Side-chain swaps in an antibody Fv against a Prochlorococcus DUF732 protein

A helical aspartate, met by both chains of the starting antibody, stood out at this site on the DUF732 domain-containing protein from Prochlorococcus. Each effect described here came from comparing modelled interfaces, so structures and outcomes alike were computed, not measured.

Target: MKSFLFLLFLFSNSLYPVFSQSNLLESVKKNPNEARNICNKFREFNSKGISASSDKAIEYISKRNKLTPVNAEIFSIYVIGLHCPDII

Starting Fv: VH: EVQLVESGGGLVKPGGSLRLSCAASGFTFPNAKMHWVRQTPEKRLEWVATINVLGIFTYFPDSVKGRFTISRDNAKNSLYLQMNSLRAEDTAVYYCARKPPVPDDPNIDENFVWGQGTTVTVSS VL: DIVMTQTPLSLSVTPGQPASISCKSSQRDPDPDFPSYVNWYLQKPGQSPQLLIYYVSNRASGVPDRFSGSGSGTDFTLKISRVEAEDVGVYYCMQILNNLVTFGGGTKVEIK

Backbone model:
Amino acid sequence: MKSFLFLLFLFSNSLYPVFSQSNLLESVKKNPNEARNICNKFREFNSKGISASSDKAIEYISKRNKLTPVNAEIFSIYVIGLHCPDII
Amino acid sequence: EVQLVESGGGLVKPGGSLRLSCAASGFTFPNAKMHWVRQTPEKRLEWVATINVLGIFTYFPDSVKGRFTISRDNAKNSLYLQMNSLRAEDTAVYYCARKPPVPDDPNIDENFVWGQGTTVTVSS
Amino acid sequence: DIVMTQTPLSLSVTPGQPASISCKSSQRDPDPDFPSYVNWYLQKPGQSPQLLIYYVSNRASGVPDRFSGSGSGTDFTLKISRVEAEDVGVYYCMQILNNLVTFGGGTKVEIK
């Protein structure tokens, strides 16, 4: 019983990024006009040879959306997947 | 404080395989993009692999693409490099390294750490 | 792949005198609105590389103000205003561009 509860506690802590991902996904779904505006910025980056997964693009989203770099990367993945899957 | 400890190096024959490990402590490992970098006997520094914070995007130079894979276990604060089809030119000291800092990073003083390195020798 | 050409290969400096190291990237940074991810490292004998300068011109914590970085586009420079004995080692530039990482060939700095 002790070892089982300890393992469940460890798994719960390991799922912290997944919980943050779920909240970010809902944010993207609730703001489709913002997501389209971000897709247009990603197309601008791509036209200059800049990947949306690059540190520069992640920094842009981090500052624009007031997100940590980790959450900015996850947010960008959701925006691309839902609204502009052609982005690099 | 912040520590990166590489292990798993050794002597291996050409065509062989080796798996390197990096144990991280003193920082929030799941929030850091991580790299493997090697230093050749000629003292050149060569980038080997990069992995994003989620472990789903990986990047490699052409010299190792298709032969090396990088992975991470965020629950164990561990980074790995699987090296296959090893060649003599892969002989080097292998370092794990955290992504370099950017301006306004709240953890800027903790972003510049390299490990101690682990030696890989590929020789007949 | 991107090539970073670092010059000179070695540098012998009288204590107290300035030193300058250059790195040139084979690929232009396509976004002039964002600073380049260019770092400078010092590897002292028997040690792992340590960060001196990040993001072109920002000194890492504990790095003396005699070290400065500058540059844009493809051309980047590390300057040491007054070289001291503790500055001996090999200096490397590094660039990150579109998730690709490239190091310069290194510059050995010695005191004469």

Numbering is sequential along each chain. Binder residues are marked VH or VL, and unmarked residues are the target's. The aspartate, Asp55, began in a salt bridge with VH Lys33. VL covered nearby Lys56, Glu59 and the Gly49–Ser53 loop, while VH reached the helical face bearing Val70, Glu73, Ile74 and Ile77. Each trial was built on and compared with the best design so far, the baseline.

Trial 1. VH Phe57→Leu/Val102→Phe was predicted to be helpful and became the baseline. VH Val102, in CDR-H3, had made no lasting contact, whereas the larger ring lay against Asp55, Ile58, Glu59 and Pro69. Salt bridges also formed from VH Lys99 to Asp55 and VH Asp104 to Lys63. These gains probably outweighed the packing on Ile77 lost with VH Phe57, though neither swap was tested alone.

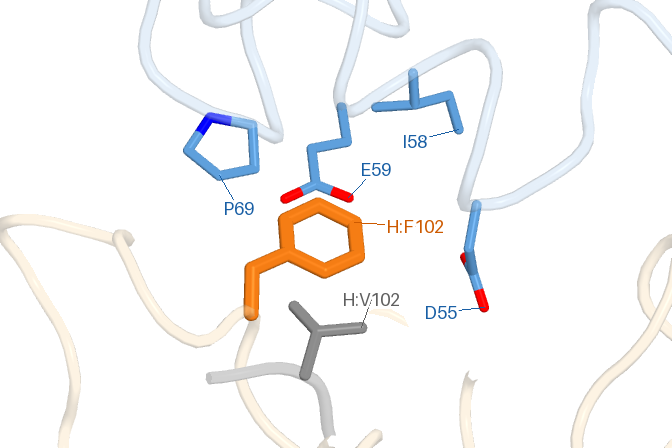
VH Val102→Phe, with the old side chain gray, the new one orange, and target Asp55, Ile58, Glu59 and Pro69 blue. These views use one predicted model apiece and draw its polar contacts as dashes; only those that persist from model to model count as bonds in the text.

Trial 2. Combining VH Val53→Leu/VL Ile96→Lys was predicted to be harmful, so the baseline stayed. The leucine extended its packing from Val70 to Glu73 and Ile74, but neighbouring VH Leu54 lost Ile74. The lysine formed a salt bridge with Asp55, which the isoleucine had only grazed. Crowding in CDR-H2, or the cost of burying a charge, may have outweighed those additions.

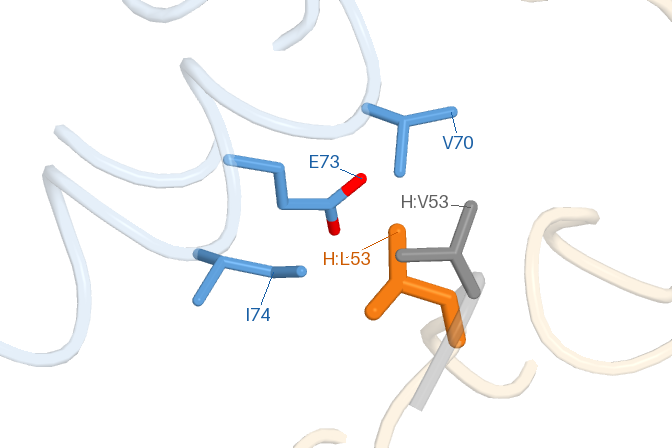
VH Val53→Leu beside target Val70, Glu73 and Ile74.

Trial 3. VH Asn52→Gly/Asp104→Glu was dropped as harmful in the prediction. VH position 52 made only glancing contact either way. At VH 104, the glutamate escaped the like charge of Glu59 but lost the salt bridge to Lys63. Hydrogen bonds from VL Tyr37 to Glu59 and the Asp55 backbone also disappeared, suggesting a wider disturbance.

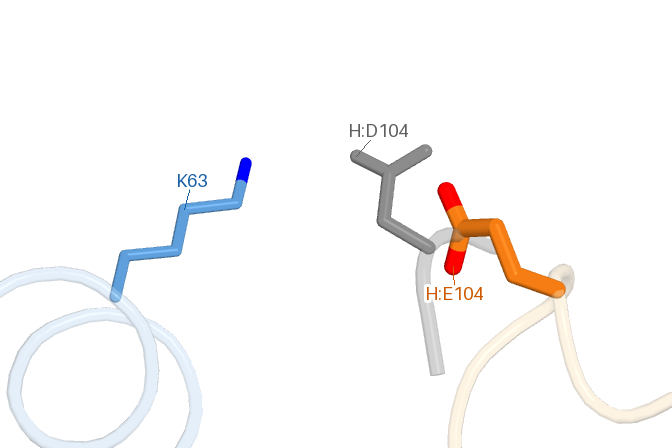
VH Asp104→Glu with target Lys63.

Trial 4. The prediction for VH Pro103→Lys/VL Ile96→Leu/VL Asn99→Tyr was harmful, and none was kept. VL Asn99 had hydrogen-bonded to both backbone and side chain of Ser53; the tyrosine rested on Ser51 instead. The other two swaps added no firm contact. The Fv shifted and VL Tyr37 left Asp55, perhaps because a ring fitted poorly where a small amide had been.

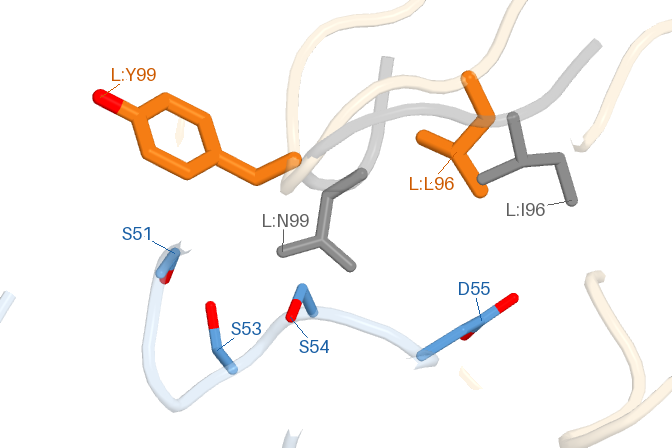
VL Asn99→Tyr/Ile96→Leu near target Ser51, Ser53, Ser54 and Asp55.

Trial 5. VH Ala32→Pro/VL Phe34→Trp/VL Val101→Ile was predicted to be very helpful, and all three were carried forward. The new proline and VH Pro30 took over packing on Val70 from VH Asn31 and VH Val53, while VH Lys33 gained hydrogen bonds to Ser53 and Glu73. Proline's restricted backbone may have settled CDR-H1, though its share was not isolated. The tryptophan stayed on Lys56 and Tyr60 but gave up Phe45, and VL position 101 remained out of contact.

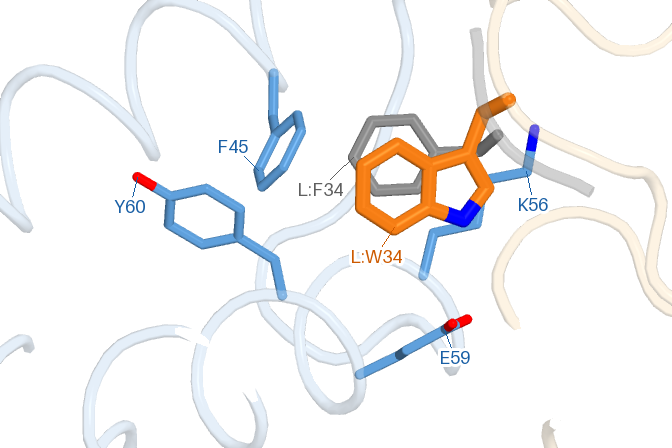
VL Phe34→Trp among target Phe45, Lys56, Glu59 and Tyr60.

Trial 6. VH Phe112→Lys/VL Tyr37→Arg, predicted to be helpful, entered the baseline. The arginine in CDR-L1 preserved the tyrosine's packing on Asp55 and Lys56 and replaced its hydrogen bond to Glu59 with a salt bridge. The VL Pro35 backbone also gained a bond to Lys56. VH position 112 held no contact before or after, making charge pairing the likelier explanation.

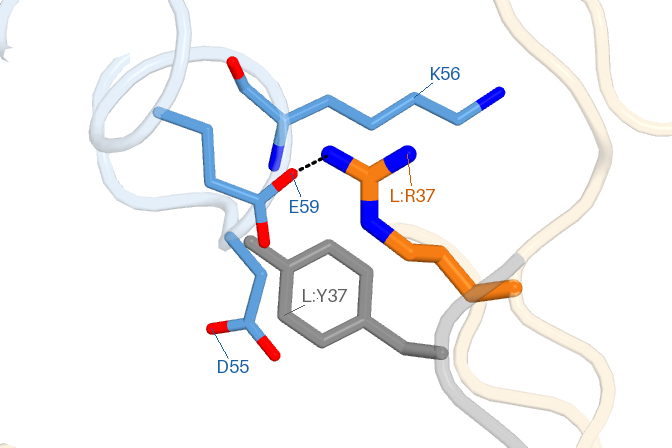
VL Tyr37→Arg beside target Asp55, Lys56 and Glu59.

Trial 7. With VH Val53→Leu/VL Asp29→Glu, the predicted effect was very harmful, and the baseline stood. The valine had lain against Glu73 and Ile74, and the aspartate had paired with Lys56. Each swap added just one carbon, yet the complex could not be modelled reliably, leaving no new contacts to explain the result.

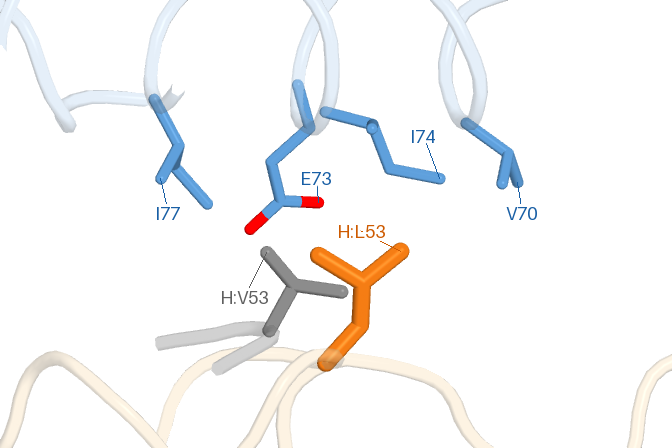
VH Val53→Leu with target Val70, Glu73, Ile74 and Ile77.

Trial 8. VH Tyr59→Asn/Phe102→Tyr was predicted to be very harmful and was discarded. The new tyrosine kept the ring's packing on Glu59 and Pro69 and added a hydrogen bond to Ser62. The asparagine, presumably too short, lost the bond from VH Tyr59 to Ser53. That loss was a plausible cause, although the added hydroxyl may have had its own cost.

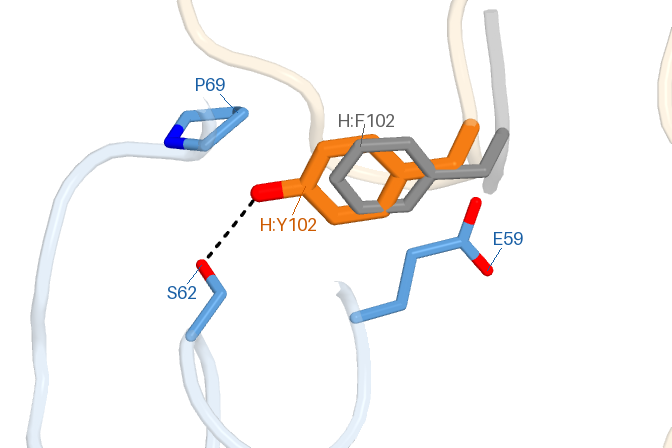
VH Phe102→Tyr near target Glu59, Ser62 and Pro69.

Trial 9. Modelling found VH Thr28→Lys/Pro32→Leu/Pro103→Glu very harmful, so it went no further. None of the new side chains engaged the target. However, VH Pro30 left Val70, and the backbones of VH Lys33 and VH Val53 released Glu73. This fitted the idea that VH Pro32, despite its own faint contacts, shaped the loop for its neighbours.

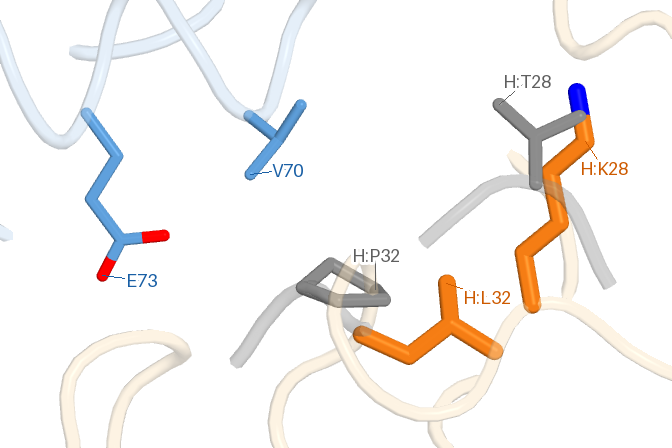
VH Thr28→Lys/Pro32→Leu with target Val70 and Glu73.

Trial 10. VH Pro32→His/VL Asn98→His was set aside, its predicted effect very harmful. VL Asn98 had hydrogen-bonded to the backbones of Gly49 and Ser51, a task well suited to an amide, which both donates and accepts. No dependable placement of the Fv emerged, so neither histidine's role could be traced.

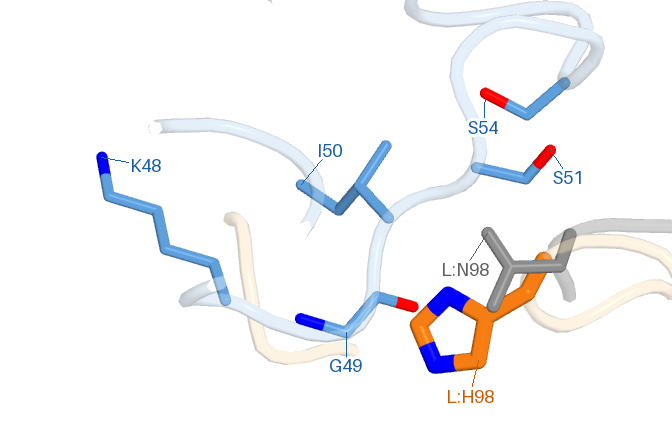
VL Asn98→His near target Lys48, Gly49, Ile50 and Ser51.

Trial 11. VL Arg37→Gln/Asn98→Arg/Asn99→Thr was predicted to be very harmful, leaving the baseline unchanged. The neutral glutamine bonded to Asp55 but gave up the Glu59 salt bridge. In CDR-L3, the arginine retained only the bond to Gly49, and the threonine lost Ser53. New CDR-H3 contacts with Lys63 apparently could not compensate.

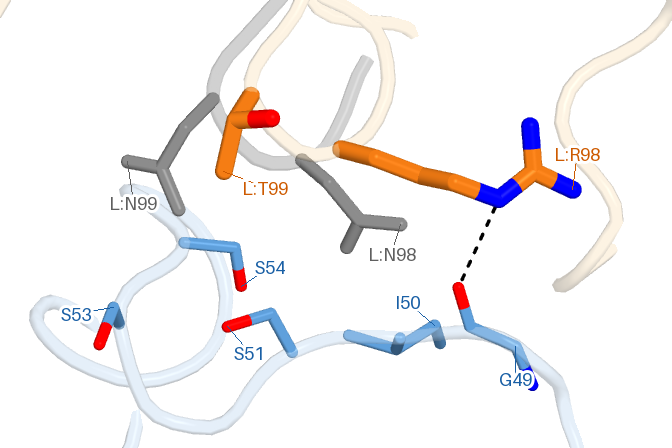
VL Asn98→Arg/Asn99→Thr along target Gly49, Ile50, Ser51 and Ser53.

Trial 12. For VH Pro32→Thr/VL Tyr55→Ser the computed effect was very harmful, and both were dropped. The CDR-L2 tyrosine had packed against Glu59 and hydrogen-bonded to it; the small serine did neither. In CDR-H1, VH Pro30 lost Val70 and VH Lys33 lost its bonds to Ser53 and Glu73, so either swap could have contributed.

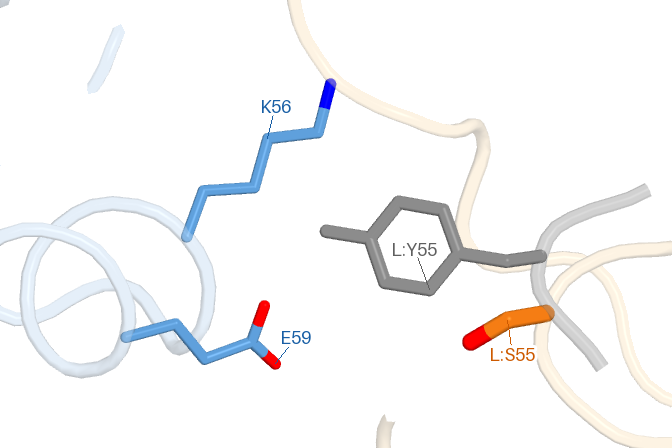
VL Tyr55→Ser with target Lys56 and Glu59.

Trial 13. VH Pro30→Phe/Ile56→Met came out as very harmful in the prediction and was not retained. The phenylalanine kept Val70 and reached Pro17, the methionine traded Phe6 for Ile77, and VL Arg37 came off Lys56. These modest exchanges did not explain so large an effect.

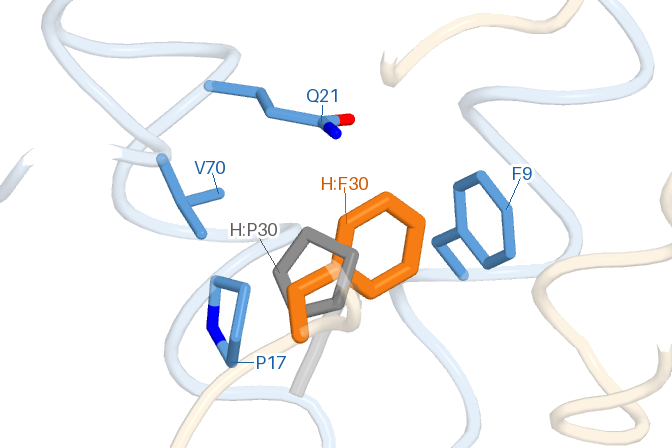
VH Pro30→Phe, the old binder overlaid on the new pose, with target Phe9, Pro17, Gln21 and Val70.

Trial 14. VH Leu57→Phe/VL Asp29→Glu/VL Arg37→Ser was predicted to be very harmful, and the baseline held. The restored phenylalanine found no stable partner, and the glutamate preserved the salt bridge to Lys56. The serine lost all of the arginine's contacts with Asp55, Lys56 and Glu59, making it the likeliest cause.

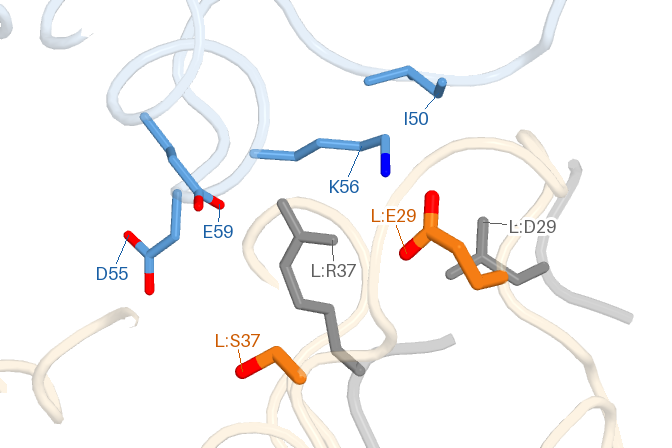
VL Arg37→Ser/Asp29→Glu beside target Ile50, Asp55, Lys56 and Glu59.

Trial 15. Together, VH Pro32→His/Val53→Arg were predicted to be very harmful and were left behind. The arginine gained a salt bridge to Glu73 and packing on Pro69 and Val70, but VH Leu54 lost Ile77. The histidine made no lasting contact. As with leucine and threonine there, VH Pro30 left Val70 and VH Lys33 released Glu73, again suggesting a structural role for the proline.

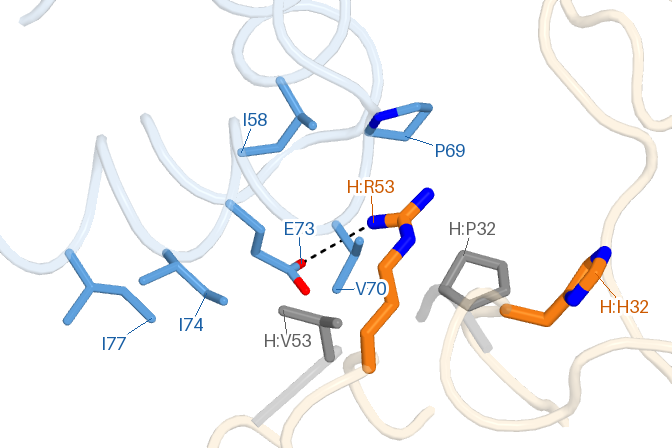
VH Val53→Arg/Pro32→His near target Pro69, Val70, Glu73 and Ile77.

Trial 16. VH Lys99→Phe/Phe102→Gly/Asp105→Glu had a very harmful predicted effect and was not adopted. Glycine removed the ring that had covered Glu59 and Pro69, and the other two swaps erased faint contacts. VH Pro101 and VH Pro103 picked up that surface, apparently as poor substitutes. CDR-H1 also lost contacts with Val70 and Glu73, even with its prolines intact.

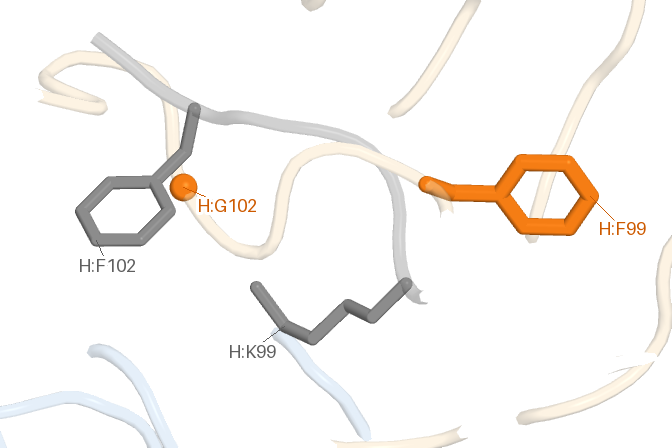
VH Phe102→Gly/Lys99→Phe, the old binder overlaid on the new pose, with no target residue near enough to draw.

The best design was the baseline from trial 6, predicted to be far better than the start, with a confidently modelled interface. It carried VH Ala32→Pro/Phe57→Leu/Val102→Phe/Phe112→Lys and VL Phe34→Trp/Tyr37→Arg/Val101→Ile.

Final Fv: VH: EVQLVESGGGLVKPGGSLRLSCAASGFTFPNPKMHWVRQTPEKRLEWVATINVLGILTYFPDSVKGRFTISRDNAKNSLYLQMNSLRAEDTAVYYCARKPPFPDDPNIDENKVWGQGTTVTVSS VL: DIVMTQTPLSLSVTPGQPASISCKSSQRDPDPDWPSRVNWYLQKPGQSPQLLIYYVSNRASGVPDRFSGSGSGTDFTLKISRVEAEDVGVYYCMQILNNLITFGGGTKVEIK

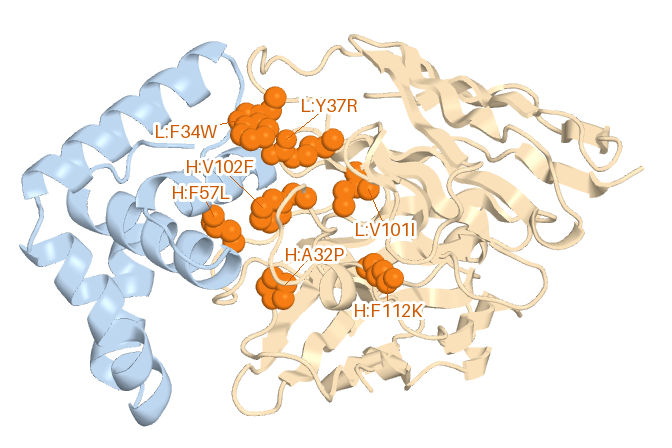
The whole final complex, target pale blue and binder pale orange, with side chains that differ from the start as orange spheres.

At the target's charged centre, the predictions favored complementary partners: VH Lys33 for Asp55, VL Asp29 for Lys56 and VL Arg37 for Glu59. Aromatic rings surrounded these pairs, with VH Phe102 across Glu59 and Pro69, VL Tyr55 on Glu59 and VL Trp34 on Lys56. The Gly49–Ser53 loop was best served by hydrogen bonds from the compact amides of VL Asn98 and VL Asn99 and from VH Tyr59. Along the Val70–Ile77 helix, the favored arrangement combined aliphatic VH Val53 and VH Leu54 with prolines at VH 30 and 32.

The predictions went against designs that shortened VL Arg37, stripped the rings from VH 59, VH 102 or VL 55, replaced the CDR-H1 prolines or CDR-L3 asparagines, or enlarged VH Val53. Because swaps always came in groups, each single-position preference remained an inference. An extra salt bridge or hydrogen bond often failed to improve the prediction when established contacts were lost alongside it.